Fitting a nanobody to a SnoaL-like protein

How does a binder grip a surface where acidic, basic and greasy side chains sit side by side? That is the problem at this largely helical site on a SnoaL-like domain-containing protein from Xylariales fungi, where covering a hydrophobic patch can also mean covering a charge. Every structure and outcome here comes from computation, with nothing measured at the bench.

Target: MSTMTTSTLLHDRLDSLYEVWQSLSPGSSSEDFKAFADFFSQDCTAWLLSMREHETPSIGRSGVIEGIQTAIQDSQIKARRVLKRFTDVTGSTISCEMQNSLTVHGKPLDPLYETAVVAFNDQGFITDFKLYSCRSAIVAIIQDVTGVGPYERHNECHKL

Starting nanobody: QVQLVESGGGLVQAEGSLRLSCLVSGDLFGLFSLGWYRQAPGKQREFVARIFSSGYTIYADSVRGRFTISKDNSKKTLYLQMGSLQPEDTAVYYCRLGIRSGYWGQGTQVTVSS

Modelled complex:
Amino acid sequence: MSTMTTSTLLHDRLDSLYEVWQSLSPGSSSEDFKAFADFFSQDCTAWLLSMREHETPSIGRSGVIEGIQTAIQDSQIKARRVLKRFTDVTGSTISCEMQNSLTVHGKPLDPLYETAVVAFNDQGFITDFKLYSCRSAIVAIIQDVTGVGPYERHNECHKL
Amino acid sequence: QVQLVESGGGLVQAEGSLRLSCLVSGDLFGLFSLGWYRQAPGKQREFVARIFSSGYTIYADSVRGRFTISKDNSKKTLYLQMGSLQPEDTAVYYCRLGIRSGYWGQGTQVTVSS
Repeated sequence: MSTMTTSTLLHDRLDSLYEVWQSLSPGSSSEDFKAFADFFSQDCTAWLLSMREHETPSIGRSGVIEGIQTAIQDSQIKARRVLKRFTDVTGSTISCEMQNSLTVHGKPLDPLYETAVVAFNDQGFITDFKLYSCRSAIVAIIQDVTGVGPYERHNECHKL
Repeated sequence: QVQLVESGGGLVQAEGSLRLSCLVSGDLFGLFSLGWYRQAPGKQREFVARIFSSGYTIYADSVRGRFTISKDNSKKTLYLQMGSLQPEDTAVYYCRLGIRSGYWGQGTQVTVSS
């Protein structure tokens, strides 16, 4: 009798991906970013900055390397707590709900609730990675730090 | 079915070295990451090091630069080379299959004397 299911393996691989993600910083080496991308198939599709209508996904391992490098410049995962885990009926797609603590351009953001939906091939590589979160708090922090963003500014002169 | 068996623990003097081994039975060795954890008396079990299937490694800050995790896929064996050992490294050391699985070894005692 098997002591390990496909579901257990796939959730463990997703947790492993996040363990690597949590180890990444702007100073990480190309080898470190490659270790993140090694979880993905050659022809994968990944939405690492959440599913946004104006965002394009990372395509393939090289796209994932570039995508994770970009994501890490804006934010780092300081803590991750998995709230729930789900596996689809075929056993090849999983999801998890997470309560994360981030640093966004040096500012803390805690909590941030996110959901990852992840599909795997028969070899256990990620073929599709979709991150879902409400990015409004992240975007607001980025705008406060950089001065660039979509929200109205609190201290515009005409409002005085 | 998976069994993990640690060996190589013992008594060693401070600044000494020790190599732990973990034999992983079954066909899951290459599929999961493999990790070392430790538990000192009266403390919670803590992470020490992990090696991923790709060969990438991560370490707890307390052991970085002193410990080296490695594996031999042909022997289905996980290793922990421990150097510059200090009394605070005294603990029972456990190997683990994956991050969230319940597959642990029985542990091997490491005692570092001053």

Numbering runs sequentially along each chain and follows no antibody scheme. Changes are always to the nanobody, and each variant is built on and compared with the incumbent, the best design so far.

1. Phe32Arg + Arg100Tyr is predicted to be severely damaging. In the starting design, Phe32 in CDR1 lies against the target's Met4, Leu9 and Asp12, while Arg100 in CDR3 forms a salt bridge with its Asp15. The variant cannot be placed reliably, so its contacts are unknown, though a charge beside methionine and leucine is plausibly costly.

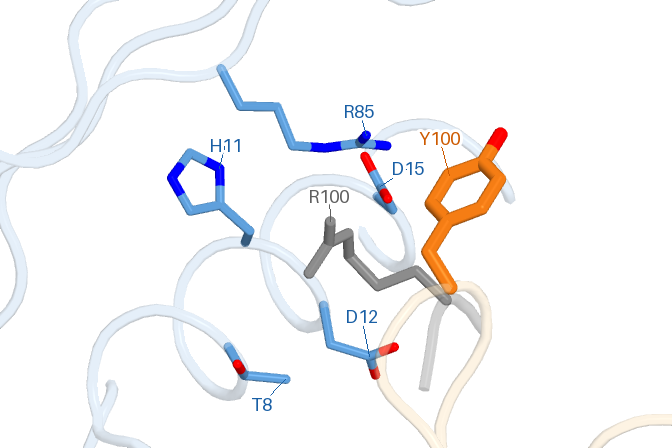
Arg100Tyr, laid onto the earlier pose near the target's His11, Asp12, Asp15 and Arg85, with the old side chain gray, the new one orange and target residues blue. The close-ups each come from a single predicted structure, whose polar contacts are dashed; the discussion ignores those that don't recur across predictions.

2. Phe32Leu + Ile99Val is predicted to improve binding and becomes the incumbent. Leu32 keeps the ring's partners and adds the target's Arg13. In CDR3, Val99 retains the backbone hydrogen bond to the target's Asp12 and the contacts with Asp15, Ser16 and Glu19, and now nestles against Asp12 too. Smaller hydrophobic side chains may seat better, although either change could be responsible.

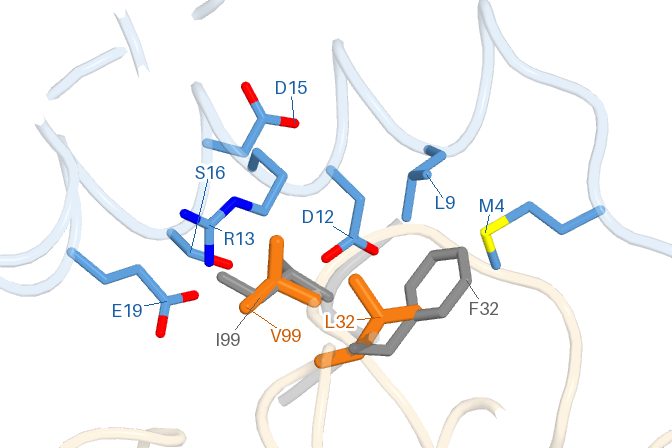
Phe32Leu and Ile99Val beside the target's Met4, Leu9, Asp12, Arg13, Asp15, Ser16 and Glu19.

3. Leu28Phe + Arg100Ser ranks better, and both changes are carried forward. In CDR1, Phe28 reaches the target's Leu9 as well as Met4. Ser100 trades the salt bridge with the target's Asp15 for a hydrogen bond and no longer holds a positive charge near its Arg85. Broader hydrophobic contact, relief of repulsion or both could explain the gain.

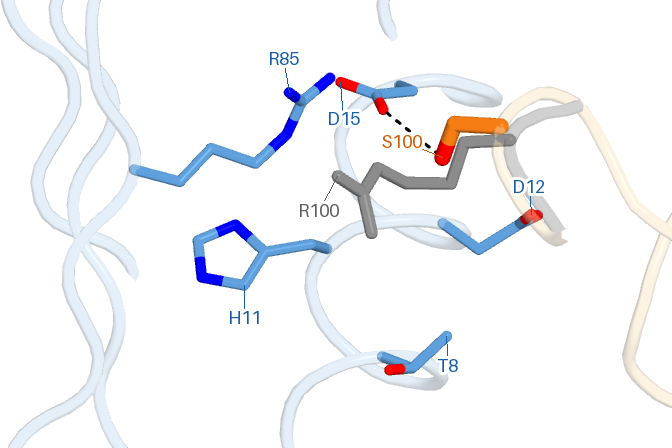
Arg100Ser among the target's His11, Asp12, Asp15 and Arg85.

4. Ser100Thr + Tyr103Ser is predicted to weaken binding sharply. Thr100 reproduces the serine's contacts. Tyr103 in CDR3, however, rests on the target's Ser2 and Met4 and hydrogen-bonds to the backbone of Thr3 and Met4, whereas Ser103 manages only a hydrogen bond to Ser2. Losing the ring seems the likelier cause, and the binder's Arg50 also loses its salt bridge to the target's Glu19.

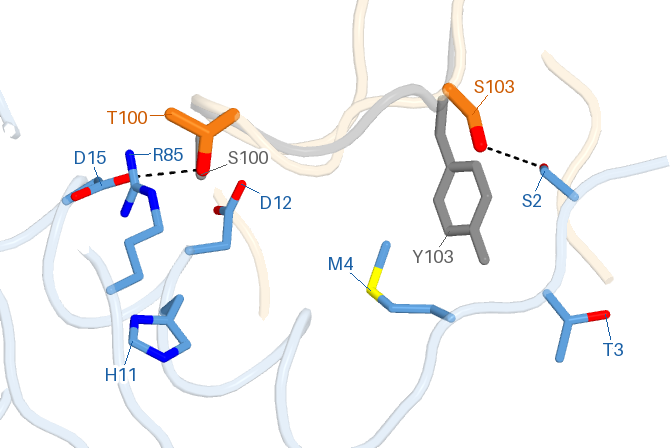
Ser100Thr and Tyr103Ser with the target's Ser2, Thr3, Met4, Asp12 and Asp15.

5. For Ser54Lys + Ser101His, the predicted effect is negative. Lys54 in CDR2 touches the target's Asp38, as serine does, without forming a salt bridge. His101 in CDR3 keeps the backbone hydrogen bond to the target's Asp12 and adds contact with Thr8, His11 and Arg85. The binder's Leu32 and Tyr56 each lose some contact, so the extra bulk may disturb the fit elsewhere.

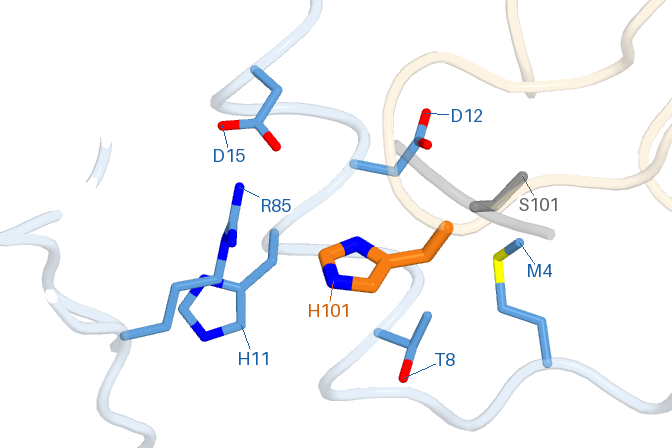
Ser101His near the target's Thr8, His11, Asp12 and Arg85.

6. Ser53Asn + Ser100Glu is predicted to impair binding. Ser53 in CDR2 only grazes the target's Arg13, and Asn53 finds no lasting partner. Glu100 touches the target's Asp15 and Val82 but gives up the hydrogen bonds to Asp12 and Asp15, plausibly because acid repels acid. The binder's Leu31 also lets go of the target's Arg13.

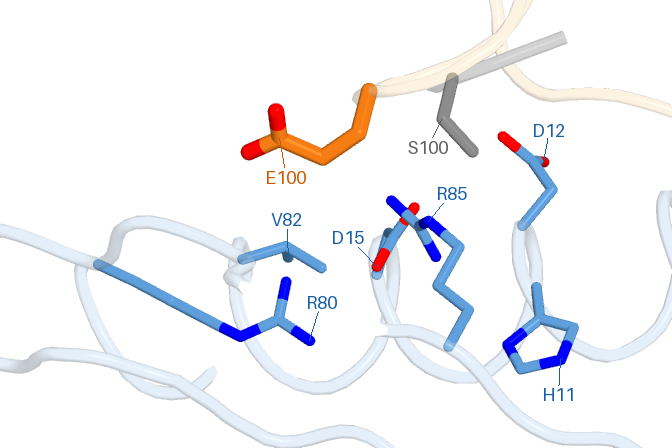
Ser100Glu near the target's Asp12, Asp15, Val82 and Arg85.

7. Leu31Pro + Ser100Ile ranks far worse. Leu31 in CDR1 touches the target's Leu9 and Arg13 and hydrogen-bonds to the latter through its backbone. Proline, which restricts backbone shape, keeps just a glancing contact with Arg13. Ile100 touches more of the target than serine, but has no hydroxyl to offer its Asp15. Either lost hydrogen bond could matter.

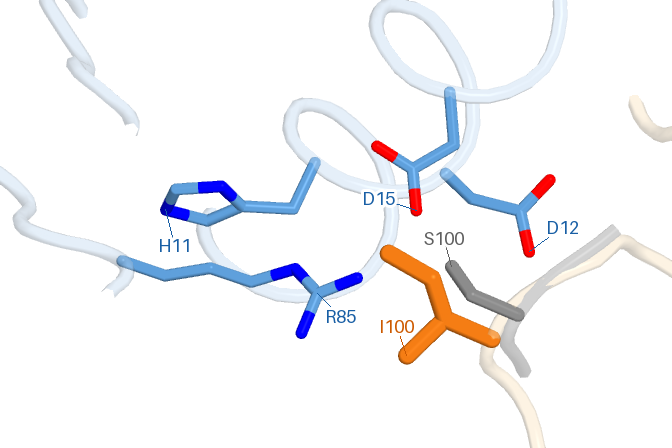
Ser100Ile beside the target's His11, Asp12, Asp15 and Arg85.

8. Phe52Asp + Tyr56Lys is predicted to be highly damaging. In CDR2, Phe52 covers the target's Ser16, Glu19, Val20 and Phe39, while Tyr56 spans its Val20, Ser23, Asp32 and Ala35. Asp52 makes no persistent contact, Lys56 merely brushes the target's Asp32, and the pose shifts. Charged groups appear to be poor substitutes for rings on this partly hydrophobic patch.

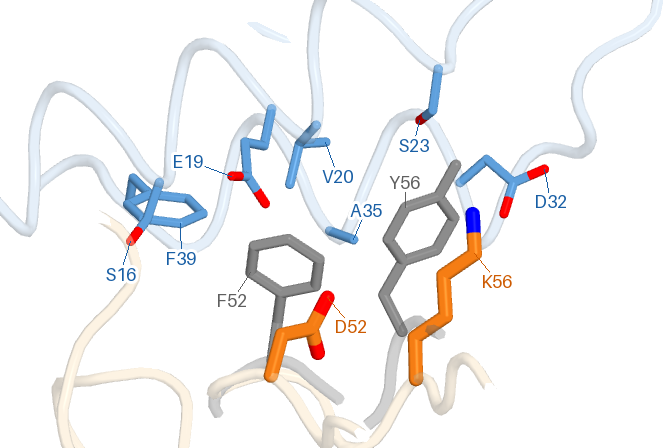
Phe52Asp and Tyr56Lys facing the target's Glu19, Val20, Ser23, Asp32, Ala35 and Phe39.

9. Ser33Ile + Tyr56Leu is predicted to impair binding greatly. Ile33 in CDR1 firms up a faint contact with the target's Ser16. Leu56 still reaches the target's Val20 and Ala35, but loses Asp32 and the hydrogen bond to Ser23. Hydrophobicity alone may not be enough at 56, though Ile33 could also contribute, as neighboring Leu31 and Leu32 slip off the target's Arg13.

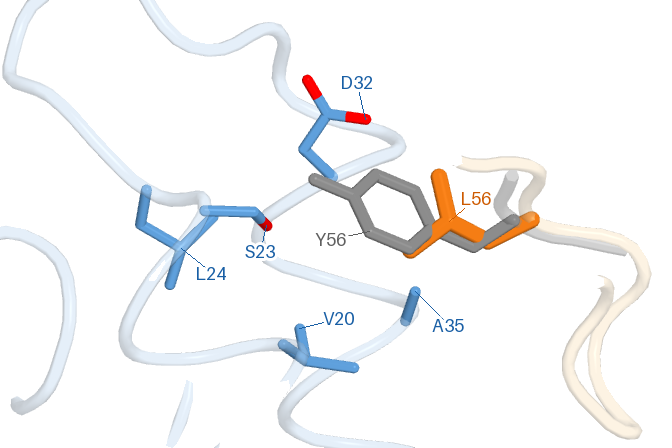
Tyr56Leu with the target's Val20, Ser23, Asp32 and Ala35.

10. The predicted effect of Gly98Lys + Val99Asn is strongly negative. Where Gly98 in CDR3 hardly meets the target, lysine forms a salt bridge with its Glu19. Asn99 adds hydrogen bonds to the target's Asp12 and Asp15 but leaves Ser16 and Glu19. Meanwhile Phe28 comes off the target's Met4, and Leu32 off its Leu9 and Asp12. The polar gains apparently fail to repay that lost packing.

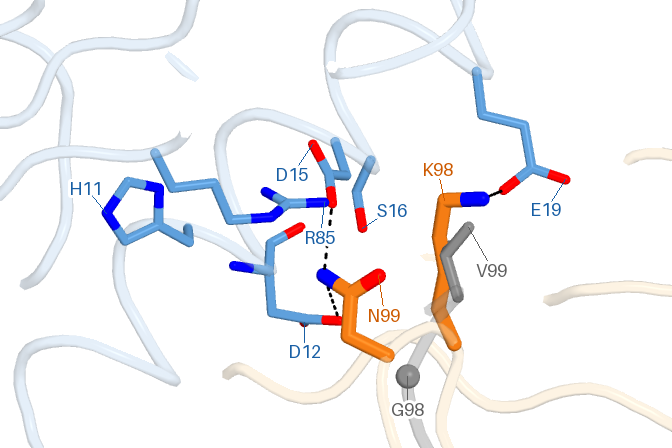
Gly98Lys and Val99Asn near the target's Asp12, Asp15, Ser16 and Glu19, with the old binder laid onto the new pose.

11. Leu32Ile + Ser101Thr ranks worse. Ile32 holds the target's Met4 and Leu9 but drops Asp12 and Arg13. Thr101 touches the target's Met4 and Asp12, yet lacks the serine's backbone hydrogen bond to Asp12. Both new side chains branch next to the backbone, which may make for an awkward fit.

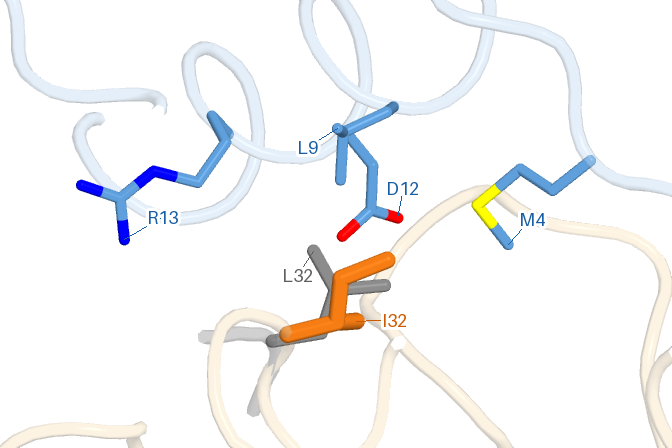
Leu32Ile beside the target's Met4, Leu9, Asp12 and Arg13.

12. Ile58Ala + Ser101Thr is predicted to weaken binding. Ile58 in CDR2 only skims the target's Glu19 and Ser23, and alanine falls out of reach. This time Thr101 keeps the backbone bond to the target's Asp12 while touching Met4 and Asp12. The binder's Tyr56 sits less closely against the target's Ser23, but the contacts offer no clear explanation.

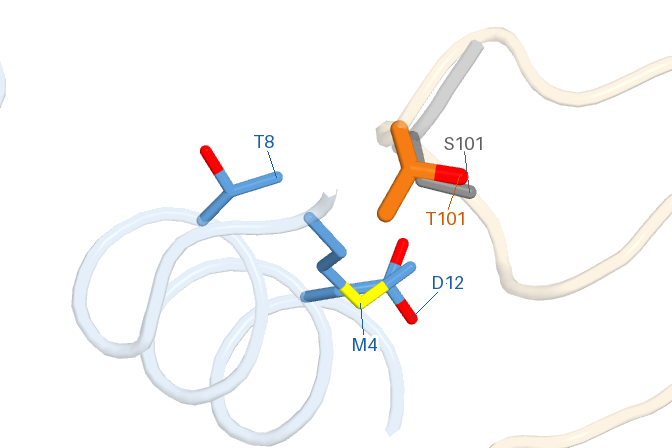
Ser101Thr near the target's Met4, Thr8 and Asp12.

13. Phe52Lys + Ile58His ranks much worse, and the prediction settles on no trustworthy arrangement. The change at 58 affects a marginal contact, while that at 52 removes the ring covering the target's Val20 and Phe39. Variants with either charge at 52 have now fared badly, suggesting a hydrophobic preference, though neither tests the position alone.

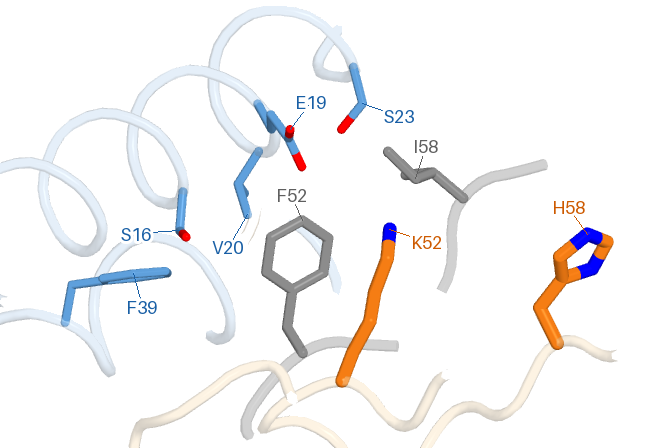
Phe52Lys and Ile58His with the target's Ser16, Glu19, Val20, Ser23 and Phe39.

14. Ser100Arg + Tyr103Met is predicted to be damaging. Arginine restores the salt bridge to the target's Asp15, along with the like charge near its Arg85. Met103 lies along the target's Ser2, Thr3 and Met4 but lacks the tyrosine's hydrogen bonds to the backbone there. The result fits a preference for serine at 100, tyrosine at 103, or both.

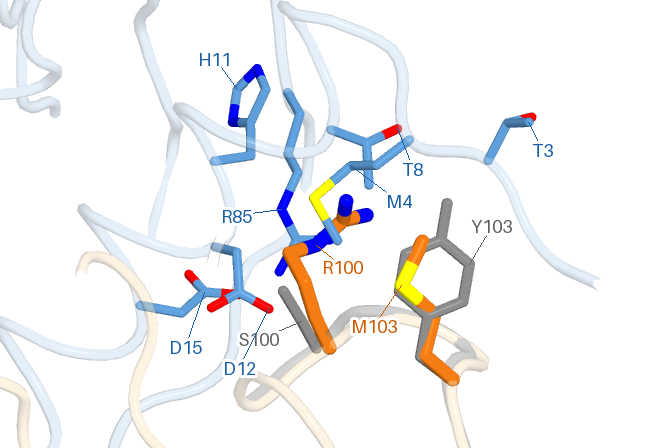
Ser100Arg and Tyr103Met near the target's Thr3, Met4, Asp12, Asp15 and Arg85.

15. Arg50Ile + Tyr56Ile is predicted to weaken binding substantially. Arg50 in CDR2 pairs with the target's Glu19, whereas isoleucine makes no stable contact. Ile56 keeps only the target's Ala35 from the tyrosine's broad footprint. Losing a salt bridge and a hydrogen-bonding ring together probably loosens this whole loop's hold.

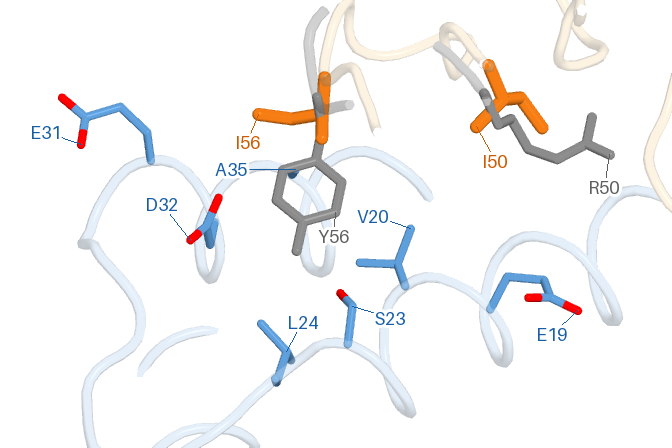
Arg50Ile and Tyr56Ile facing the target's Glu19, Val20, Ser23, Asp32 and Ala35.

16. Ser54Phe + Tyr103Val is predicted to impair binding. Phe54 keeps the target's Asp38 and adds Phe39, but Val103 touches only its Ser2, giving up Met4 and the backbone hydrogen bonds. CDR1 also loses packing against the target's Leu9 and Arg13. The new aromatic contact seems insufficient to offset these losses.

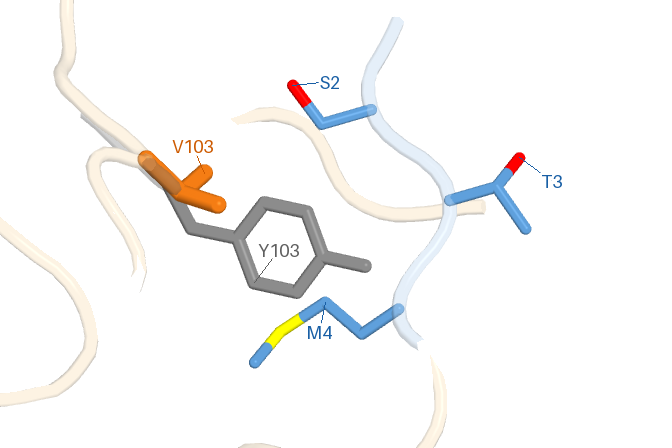
Tyr103Val beside the target's Ser2, Thr3 and Met4.

The best design overall is variant 3, carrying Leu28Phe + Phe32Leu + Ile99Val + Arg100Ser. It ranks far above the starting nanobody, and its interface is predicted with confidence.

Final nanobody: QVQLVESGGGLVQAEGSLRLSCLVSGDFFGLLSLGWYRQAPGKQREFVARIFSSGYTIYADSVRGRFTISKDNSKKTLYLQMGSLQPEDTAVYYCRLGVSSGYWGQGTQVTVSS

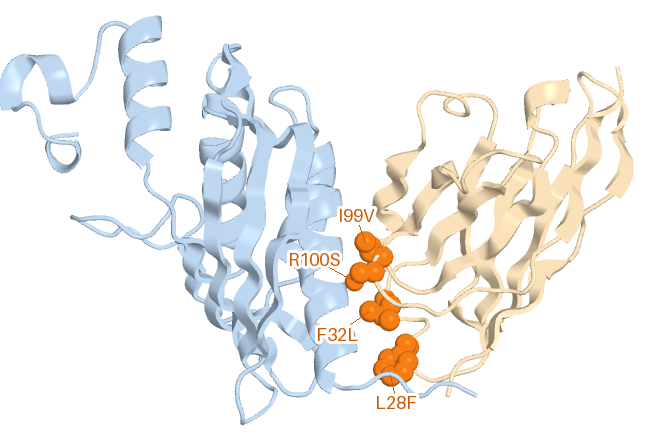
The whole final complex, with the target pale blue, the binder pale orange and side chains that differ from the start as orange spheres.

So what does this target want? Since changes came in pairs, preferences at single positions remain inferences. The predictions favor hydrophobic Phe28, Leu31 and Leu32 around the target's Met4, Leu9 and Arg13, with Tyr103 hydrogen-bonding to its N-terminal backbone. In CDR2, they favor aromatic Phe52 and Tyr56 over the target's Val20, Ala35 and Phe39, with the tyrosine's hydroxyl available to Ser23 and Arg50 paired with Glu19. In CDR3, they favor compact Val99, Ser100 and Ser101, whose backbone binds the target's Asp12 while Ser100 hydrogen-bonds to Asp15.

They disfavor charges at binder positions 32, 52 and 56, proline at 31, bulky or charged side chains at 100, and giving up either interface tyrosine. Above all, they favor keeping the hydrophobic patches covered, even when a new salt bridge is on offer.